Researcher: The target is immunity protein 26 of a polymorphic toxin system from Pseudomonadota.

Target sequence: MAKRAKIGDVVQILTSKGIAYAQFTHKNQRFGSLLSIFEGFYATSPKDFSEVVRGRPQFQAFFPLQAALDEGLLSIVANVPVSDCNYEFPRFRTRIVAPDGQCGPWWIWDGEHEVMLDRELTASELRYSLRGIISAPLLIDRIEQGYKPETHDV

Starting minibinder: MKYPLLTEEEIDEIVEKIKFQVELMKEAGVSKRKIYQYFDEAMNEYIDYEGSKEFIKKVQKLATKLLKQ

Co-folded model of the target and the binder:
């Protein structure tokens, strides 16, 4: 059984394109562990993980991190402070999609409150990650595809 | 308002239904990406239930088996 994950933990993710890294940056009572996923594929482990997790992430996702660690699917390789740009709890976007595929209005969520938009998303709002928990296969697929929140609907 | 409880028995029943549905989707030729999205929809459906963390752990374990295929 893996040790309990802690804020700041750097997570190694093996993909078909090489090693990717994420950082466990926040806990949310409803959705659990938030990972910030960073661009880049590595052939070998970096020496300085502070540099790997510095800056704006590729995307952010709630993820069942402890379960994945316990199964040996992912591993913790370091613990470093969360950088300034990732320190604040991010905003997310979400909407209801009906069974017939029709979409409701966008909502912006800040971790506690939701605000419904009566308009289209701005460019900056398109960069907010989608709210929801994802599984390991989807996490790895998004990393491999170069997924970004602003291309989610394309 | 109180969130409903997912008992261990209900969790096992729902996980087994998910497994069966995924097997049907594979037989029908549904893409792996759509199957991954199905797992994620299932996890998010019960996110607000008491017991949801154990349910999500089991769905994650099931989804991980598909990752190896």

Modeller: All structures and binding outcomes here are predictions, with no measurements behind them.

Researcher: Do the binder edits R33→A, K61→D and L67→I help or hurt?

Modeller: They hurt predicted binding badly. A33 loses the salt bridge to target D141, D61 puts negative charge beside target E71, and I67 keeps target P137 but loses I140. Any of these could contribute.

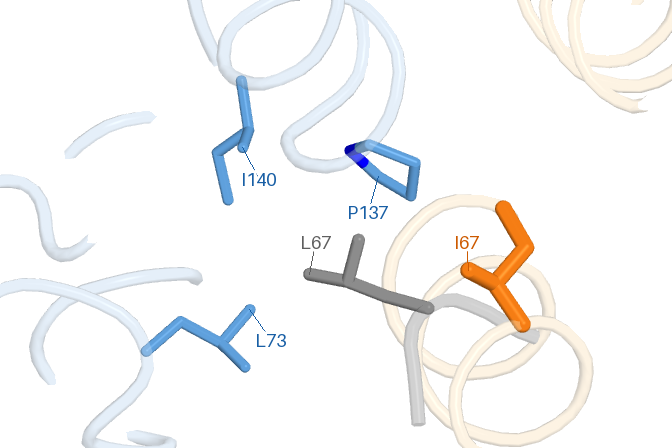
L67→I near target L73, P137 and I140, with the old side chain gray, the new one orange and target residues blue. Throughout, dashed lines are the polar contacts of just the one model drawn; the text follows the consensus of the predictions, so the two can differ.

Researcher: After F39→H and K57→W, does binding go down?

Modeller: No, it is predicted to stay about level, and neither edit is kept. Binder position 39 still only grazes target S135, and tryptophan rests against target A67 as lysine does.

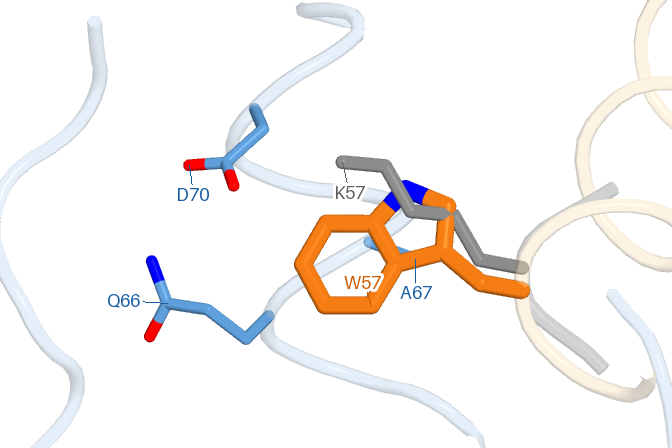
K57→W near target Q66, A67 and D70.

Researcher: Do I56→V and A63→Y raise affinity?

Modeller: No, predicted affinity falls sharply, with no reliable binding arrangement. In the parent sequence, I56 contacts target P64 and I133, and A63 meets target P137, where a tyrosine ring may not fit.

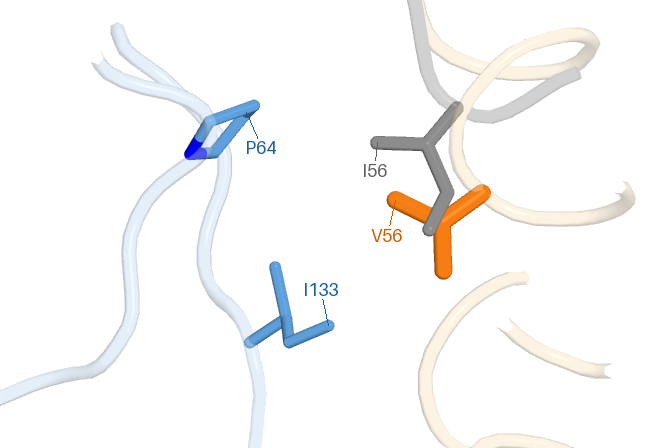
I56→V near target P64 and I133.

Researcher: Y36→L, D40→F and Q60→Y: gain, loss or wash?

Modeller: A large predicted loss, with no trustworthy docking. Phenylalanine cannot replace binder D40's hydrogen bonds to the side chain and backbone of target S135. The edits also replace Y36, which covers target P137 and L138, and Q60, which bonds to target A136's backbone.

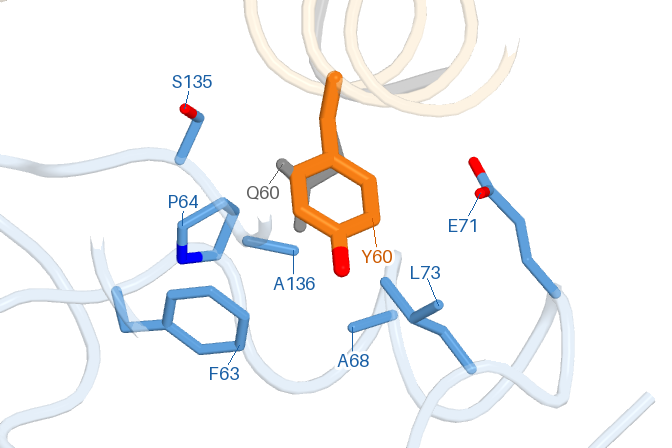
Q60→Y, overlaid on the parent sequence's pose, near target P64, L73 and A136.

Researcher: Do D48→N and A63→V help or hurt?

Modeller: They hurt predicted binding a great deal, and the binder's placement is uncertain. Asparagine lacks the charge for the salt bridge to target R30, and valine may crowd target P137. The pair does not show which edit matters more.

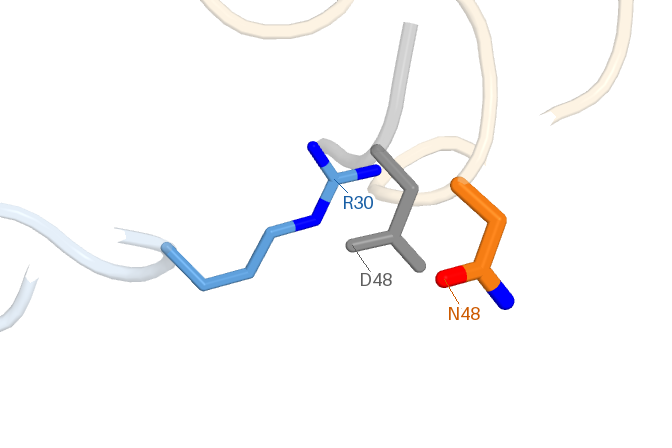
D48→N beside target R30.

Researcher: Does binding drop after N44→H, Q60→G and A63→L?

Modeller: Yes, steeply in the prediction, which finds no dependable pose. Binder N44 and Q60 normally hydrogen-bond to the target backbone at I133 and A136. Glycine has no side chain to do that, histidine changes the geometry, and leucine may be too bulky beside target P137.

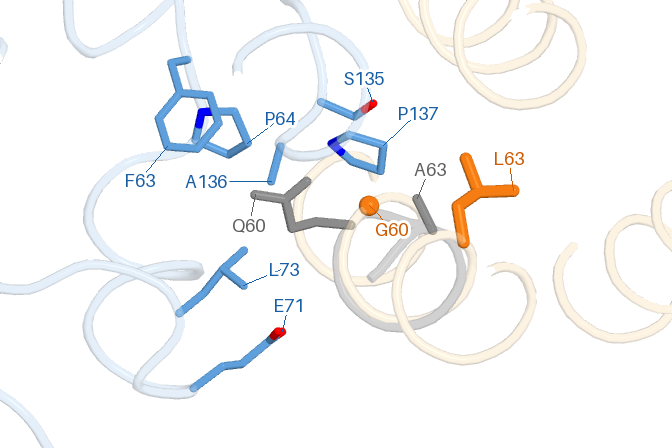
Q60→G and A63→L, overlaid on the parent sequence's pose, near target P64, A136 and P137.

Researcher: Do D40→L and I47→T improve affinity?

Modeller: No, computed affinity is far lower and the docking unreliable. Leucine cannot hydrogen-bond to target S135, and threonine probably suits the ring of target F31 less than isoleucine does.

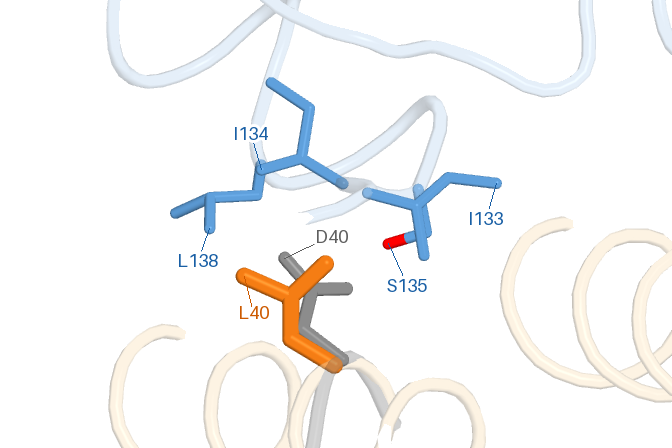
D40→L, overlaid on the parent sequence's pose, near target I134, S135 and L138.

Researcher: D48→Q, Q60→M and L67→D: gain, loss or wash?

Modeller: A heavy predicted loss. Q48 touches target R30 without a salt bridge, M60 contacts target P64, S135 and A136 without the backbone hydrogen bond, and D67 brings charge against target P137 while losing I140.

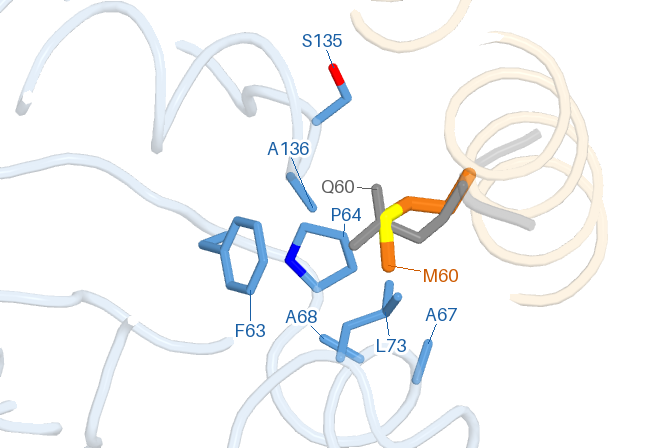
Q60→M near target P64, S135 and A136.

Researcher: Do I47→W, I56→K and A63→Y help or hurt?

Modeller: They hurt greatly in the model, leaving no credible placement. The original residues meet nonpolar target F31, P64, I133 and P137, where added bulk or charge plausibly disrupts the fit.

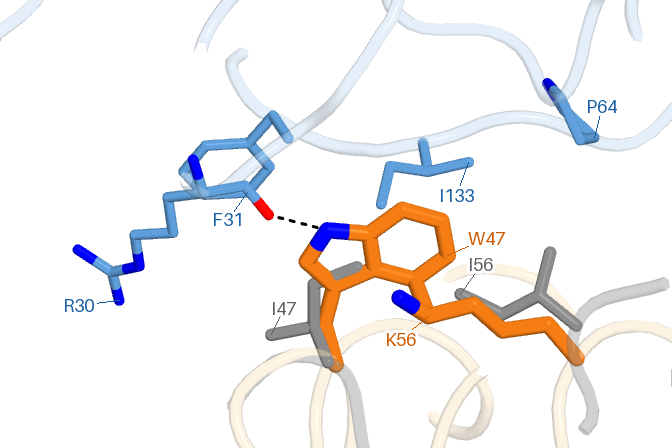
I47→W and I56→K near target F31, P64 and I133.

Researcher: Does binding go down with R33→E and D40→W?

Modeller: Yes, predicted binding weakens. E33 loses the salt bridge to target D141. W40 gives up the hydrogen bonds to target S135 but lies against target G132, I134 and L138, which may partly compensate.

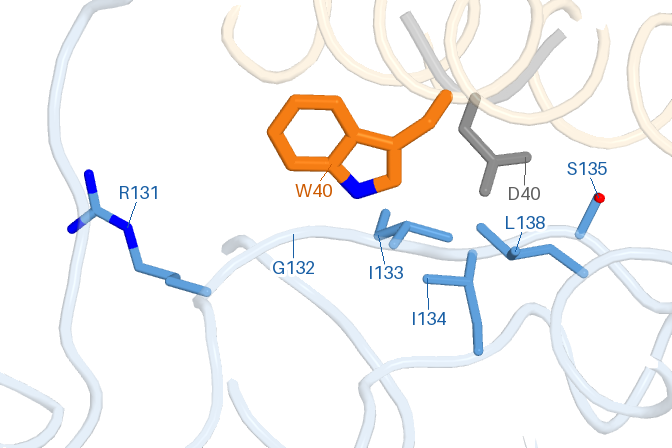
D40→W near target G132, I134, S135 and L138.

Researcher: Do N44→E and D48→N bring an affinity gain?

Modeller: No, modelled affinity drops sharply and the pose is uncertain. Binder N44's amide, which bonds to target I133's backbone, becomes a longer, acidic side chain, and the charge paired with target R30 disappears. Either could be responsible.

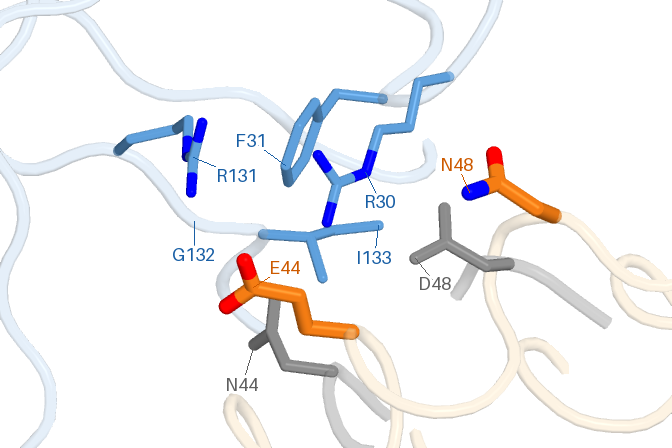
N44→E and D48→N near target R30, G132 and I133.

Researcher: I47→V with L67→Y: gain, loss or wash?

Modeller: A predicted gain, and this candidate becomes the parent sequence. V47 retains target F31, Y67 retains target P137 and I140, and binder T64 gains a hydrogen bond to target E71. With their partners unchanged, the contacts don't reveal which edit helps.

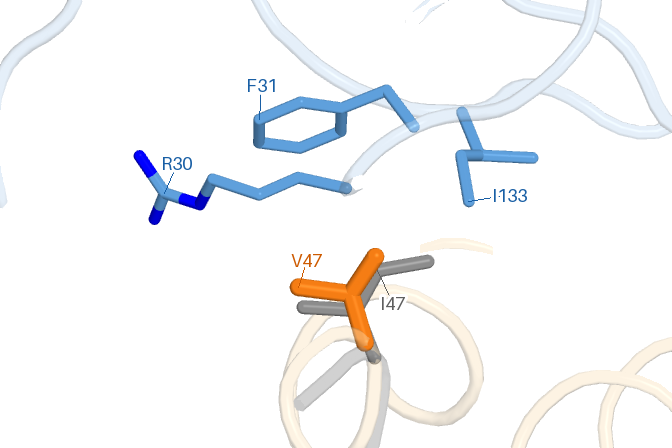
I47→V near target R30, F31 and I133.

Researcher: Do K53→R, I56→T and Y67→F help or hurt?

Modeller: They hurt predicted binding severely, although R53 gains a hydrogen bond to target Q29's backbone. T56 sets a polar group by target P64, F67 loses target I140, and binder M43 slips off target I134. Poorer nonpolar packing may outweigh the new bond.

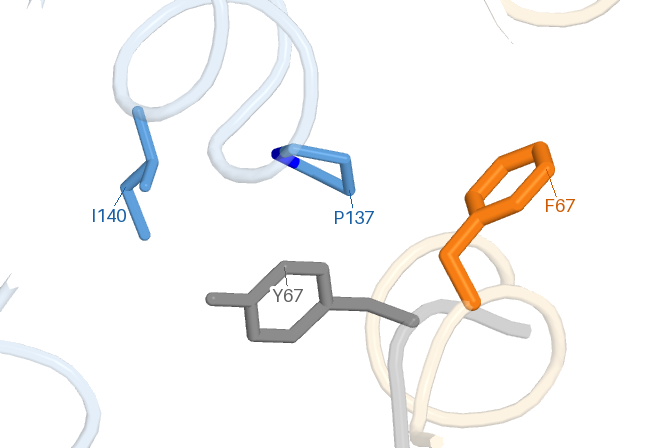
Y67→F near target P137 and I140.

Researcher: After R33→G and Y36→D, does binding fall?

Modeller: Yes, it is predicted to fall a long way. G33 loses the salt bridge to target D141, and D36 only brushes target P137 and L138, nonpolar residues that probably prefer a ring to an acid. Binder Y67 also loses target I140.

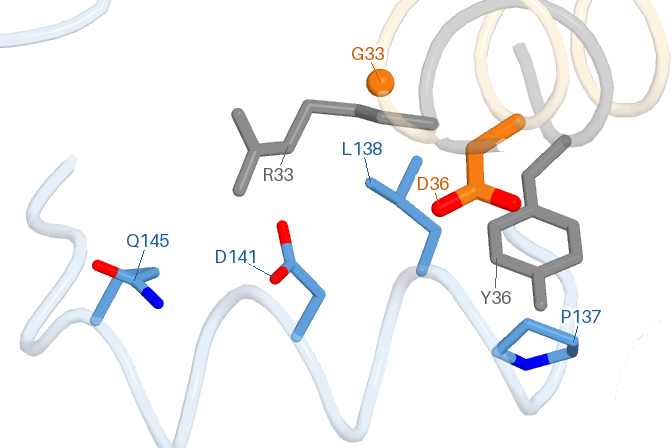
Y36→D and R33→G near target P137, L138 and D141.

Researcher: Do Q37→E, M43→L and K57→F increase affinity?

Modeller: No, they reduce predicted affinity. E37 gains contact with target L138 and F57 keeps target A67, but L43 hardly reaches target I133, I134 and S135. Methionine's longer, flexible chain may fit that loop better.

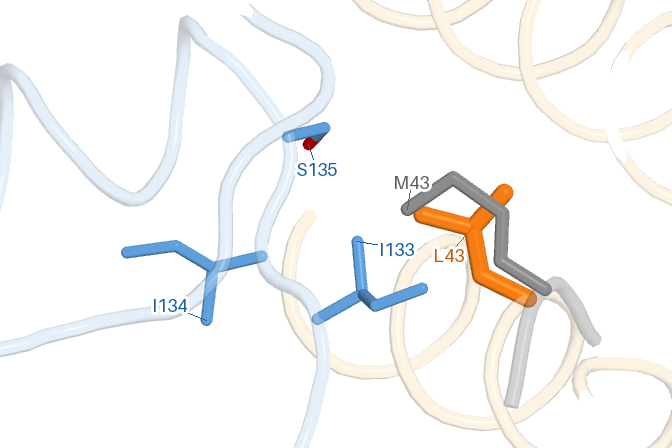
M43→L near target I133, I134 and S135.

Researcher: D40→V, M43→R and N44→R: gain, loss or wash?

Modeller: A large computed loss, with no convincing pose. The original residues grip the target loop from G132 to S135. Valine cannot supply aspartate's hydrogen bonds, and the arginines probably crowd the loop.

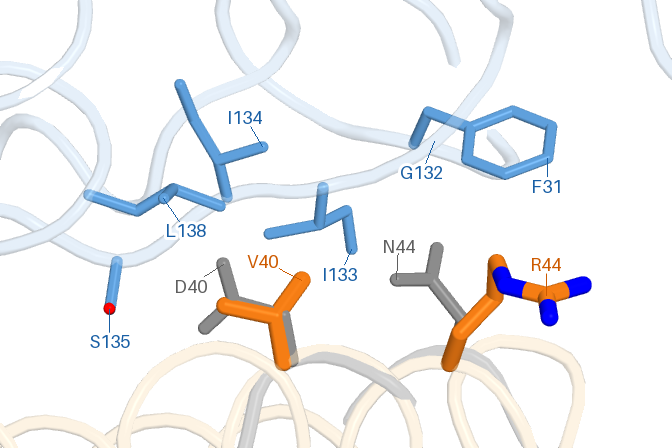
D40→V and N44→R, overlaid on the parent sequence's pose, near target G132, I133 and S135.

Researcher: Do I56→K, K61→M and Y67→V help or hurt?

Modeller: They hurt badly in the prediction. K56 moves from target P64 to I133, bringing charge to a hydrophobic residue. M61 touches target E71 without complementing its charge, and the short V67 loses target I140.

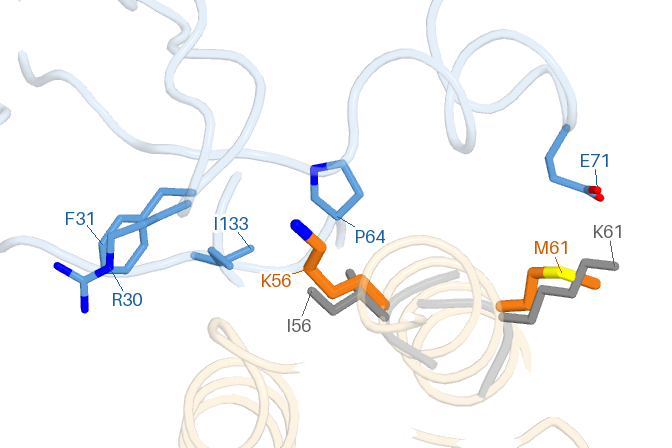
I56→K and K61→M near target P64, E71 and I133.

Researcher: Does binding go down after K57→W and Q60→F?

Modeller: No, predicted binding stays roughly level, and the parent sequence stands. W57 adds target Q66, while F60 trades the hydrogen bond to target A136 for broader packing that includes target F63, A68 and L73. Binder I56 loses target P64, so gains and losses may cancel.

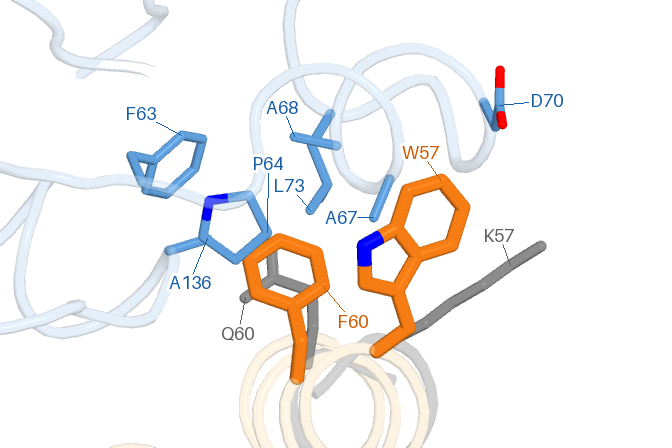
Q60→F and K57→W near target F63, A67, L73 and A136.

Researcher: Do Q21→K, Q37→I and Y67→K raise affinity?

Modeller: Yes, predicted affinity improves, and all are kept. I37 settles against target L138, a plausible hydrophobic gain, and K67 keeps target P137 and I140, presumably through its long carbon chain. Binder R33 adds packing against target D141 and Q145, and binder Y36 against target L138. K21 makes no lasting contact, and no single edit can be credited.

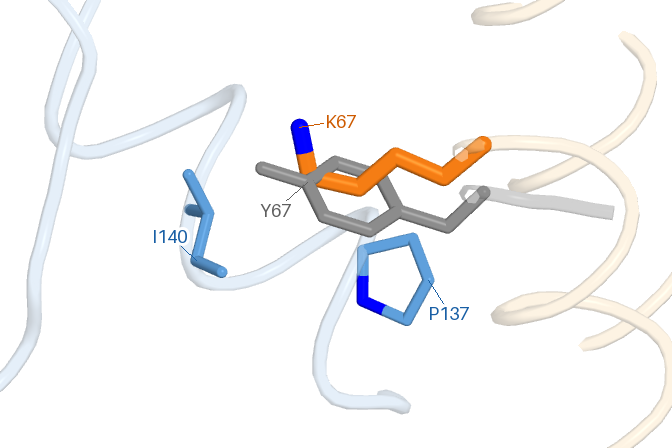
Y67→K near target P137 and I140.

Researcher: Which design is best overall?

Modeller: That candidate, which is predicted to bind far better than the start and carries Q21→K, Q37→I, I47→V and L67→K.

Final sequence: MKYPLLTEEEIDEIVEKIKFKVELMKEAGVSKRKIYIYFDEAMNEYVDYEGSKEFIKKVQKLATKLKKQ

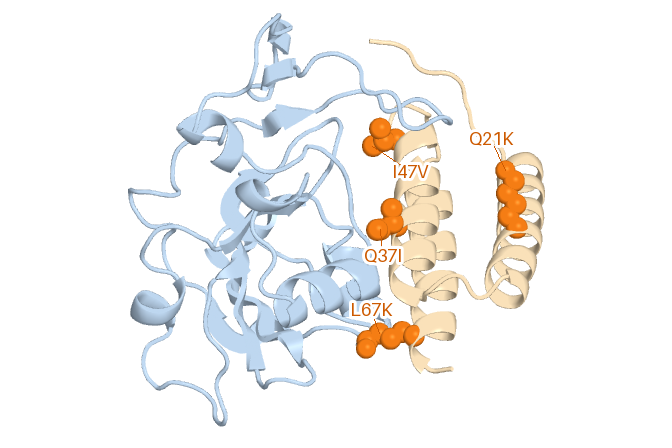
The final complex, with the target pale blue, the binder pale orange and side chains that differ from the start as orange spheres.

Researcher: What does this target want from a binder?

Modeller: On the binder's second helix, the predictions favor D40 and N44 hydrogen-bonding to target S135 and I133, with flexible M43 against that loop. They favor Y36 and I37 covering target P137 and L138, and salt bridges from binder R33 and D48 to target D141 and R30.

Elsewhere on the binder, they favor modest hydrophobic residues at 47 and 56, alanine at 63, lysine at 61 beside target E71, and a side chain at 67 that reaches target I140. Positions 57 and 60 can accept some aromatic residues. The predictions argue against enlarging 63, making 40 nonpolar, making 56 polar or removing the salt bridges, though these are inferences from edits made in combination.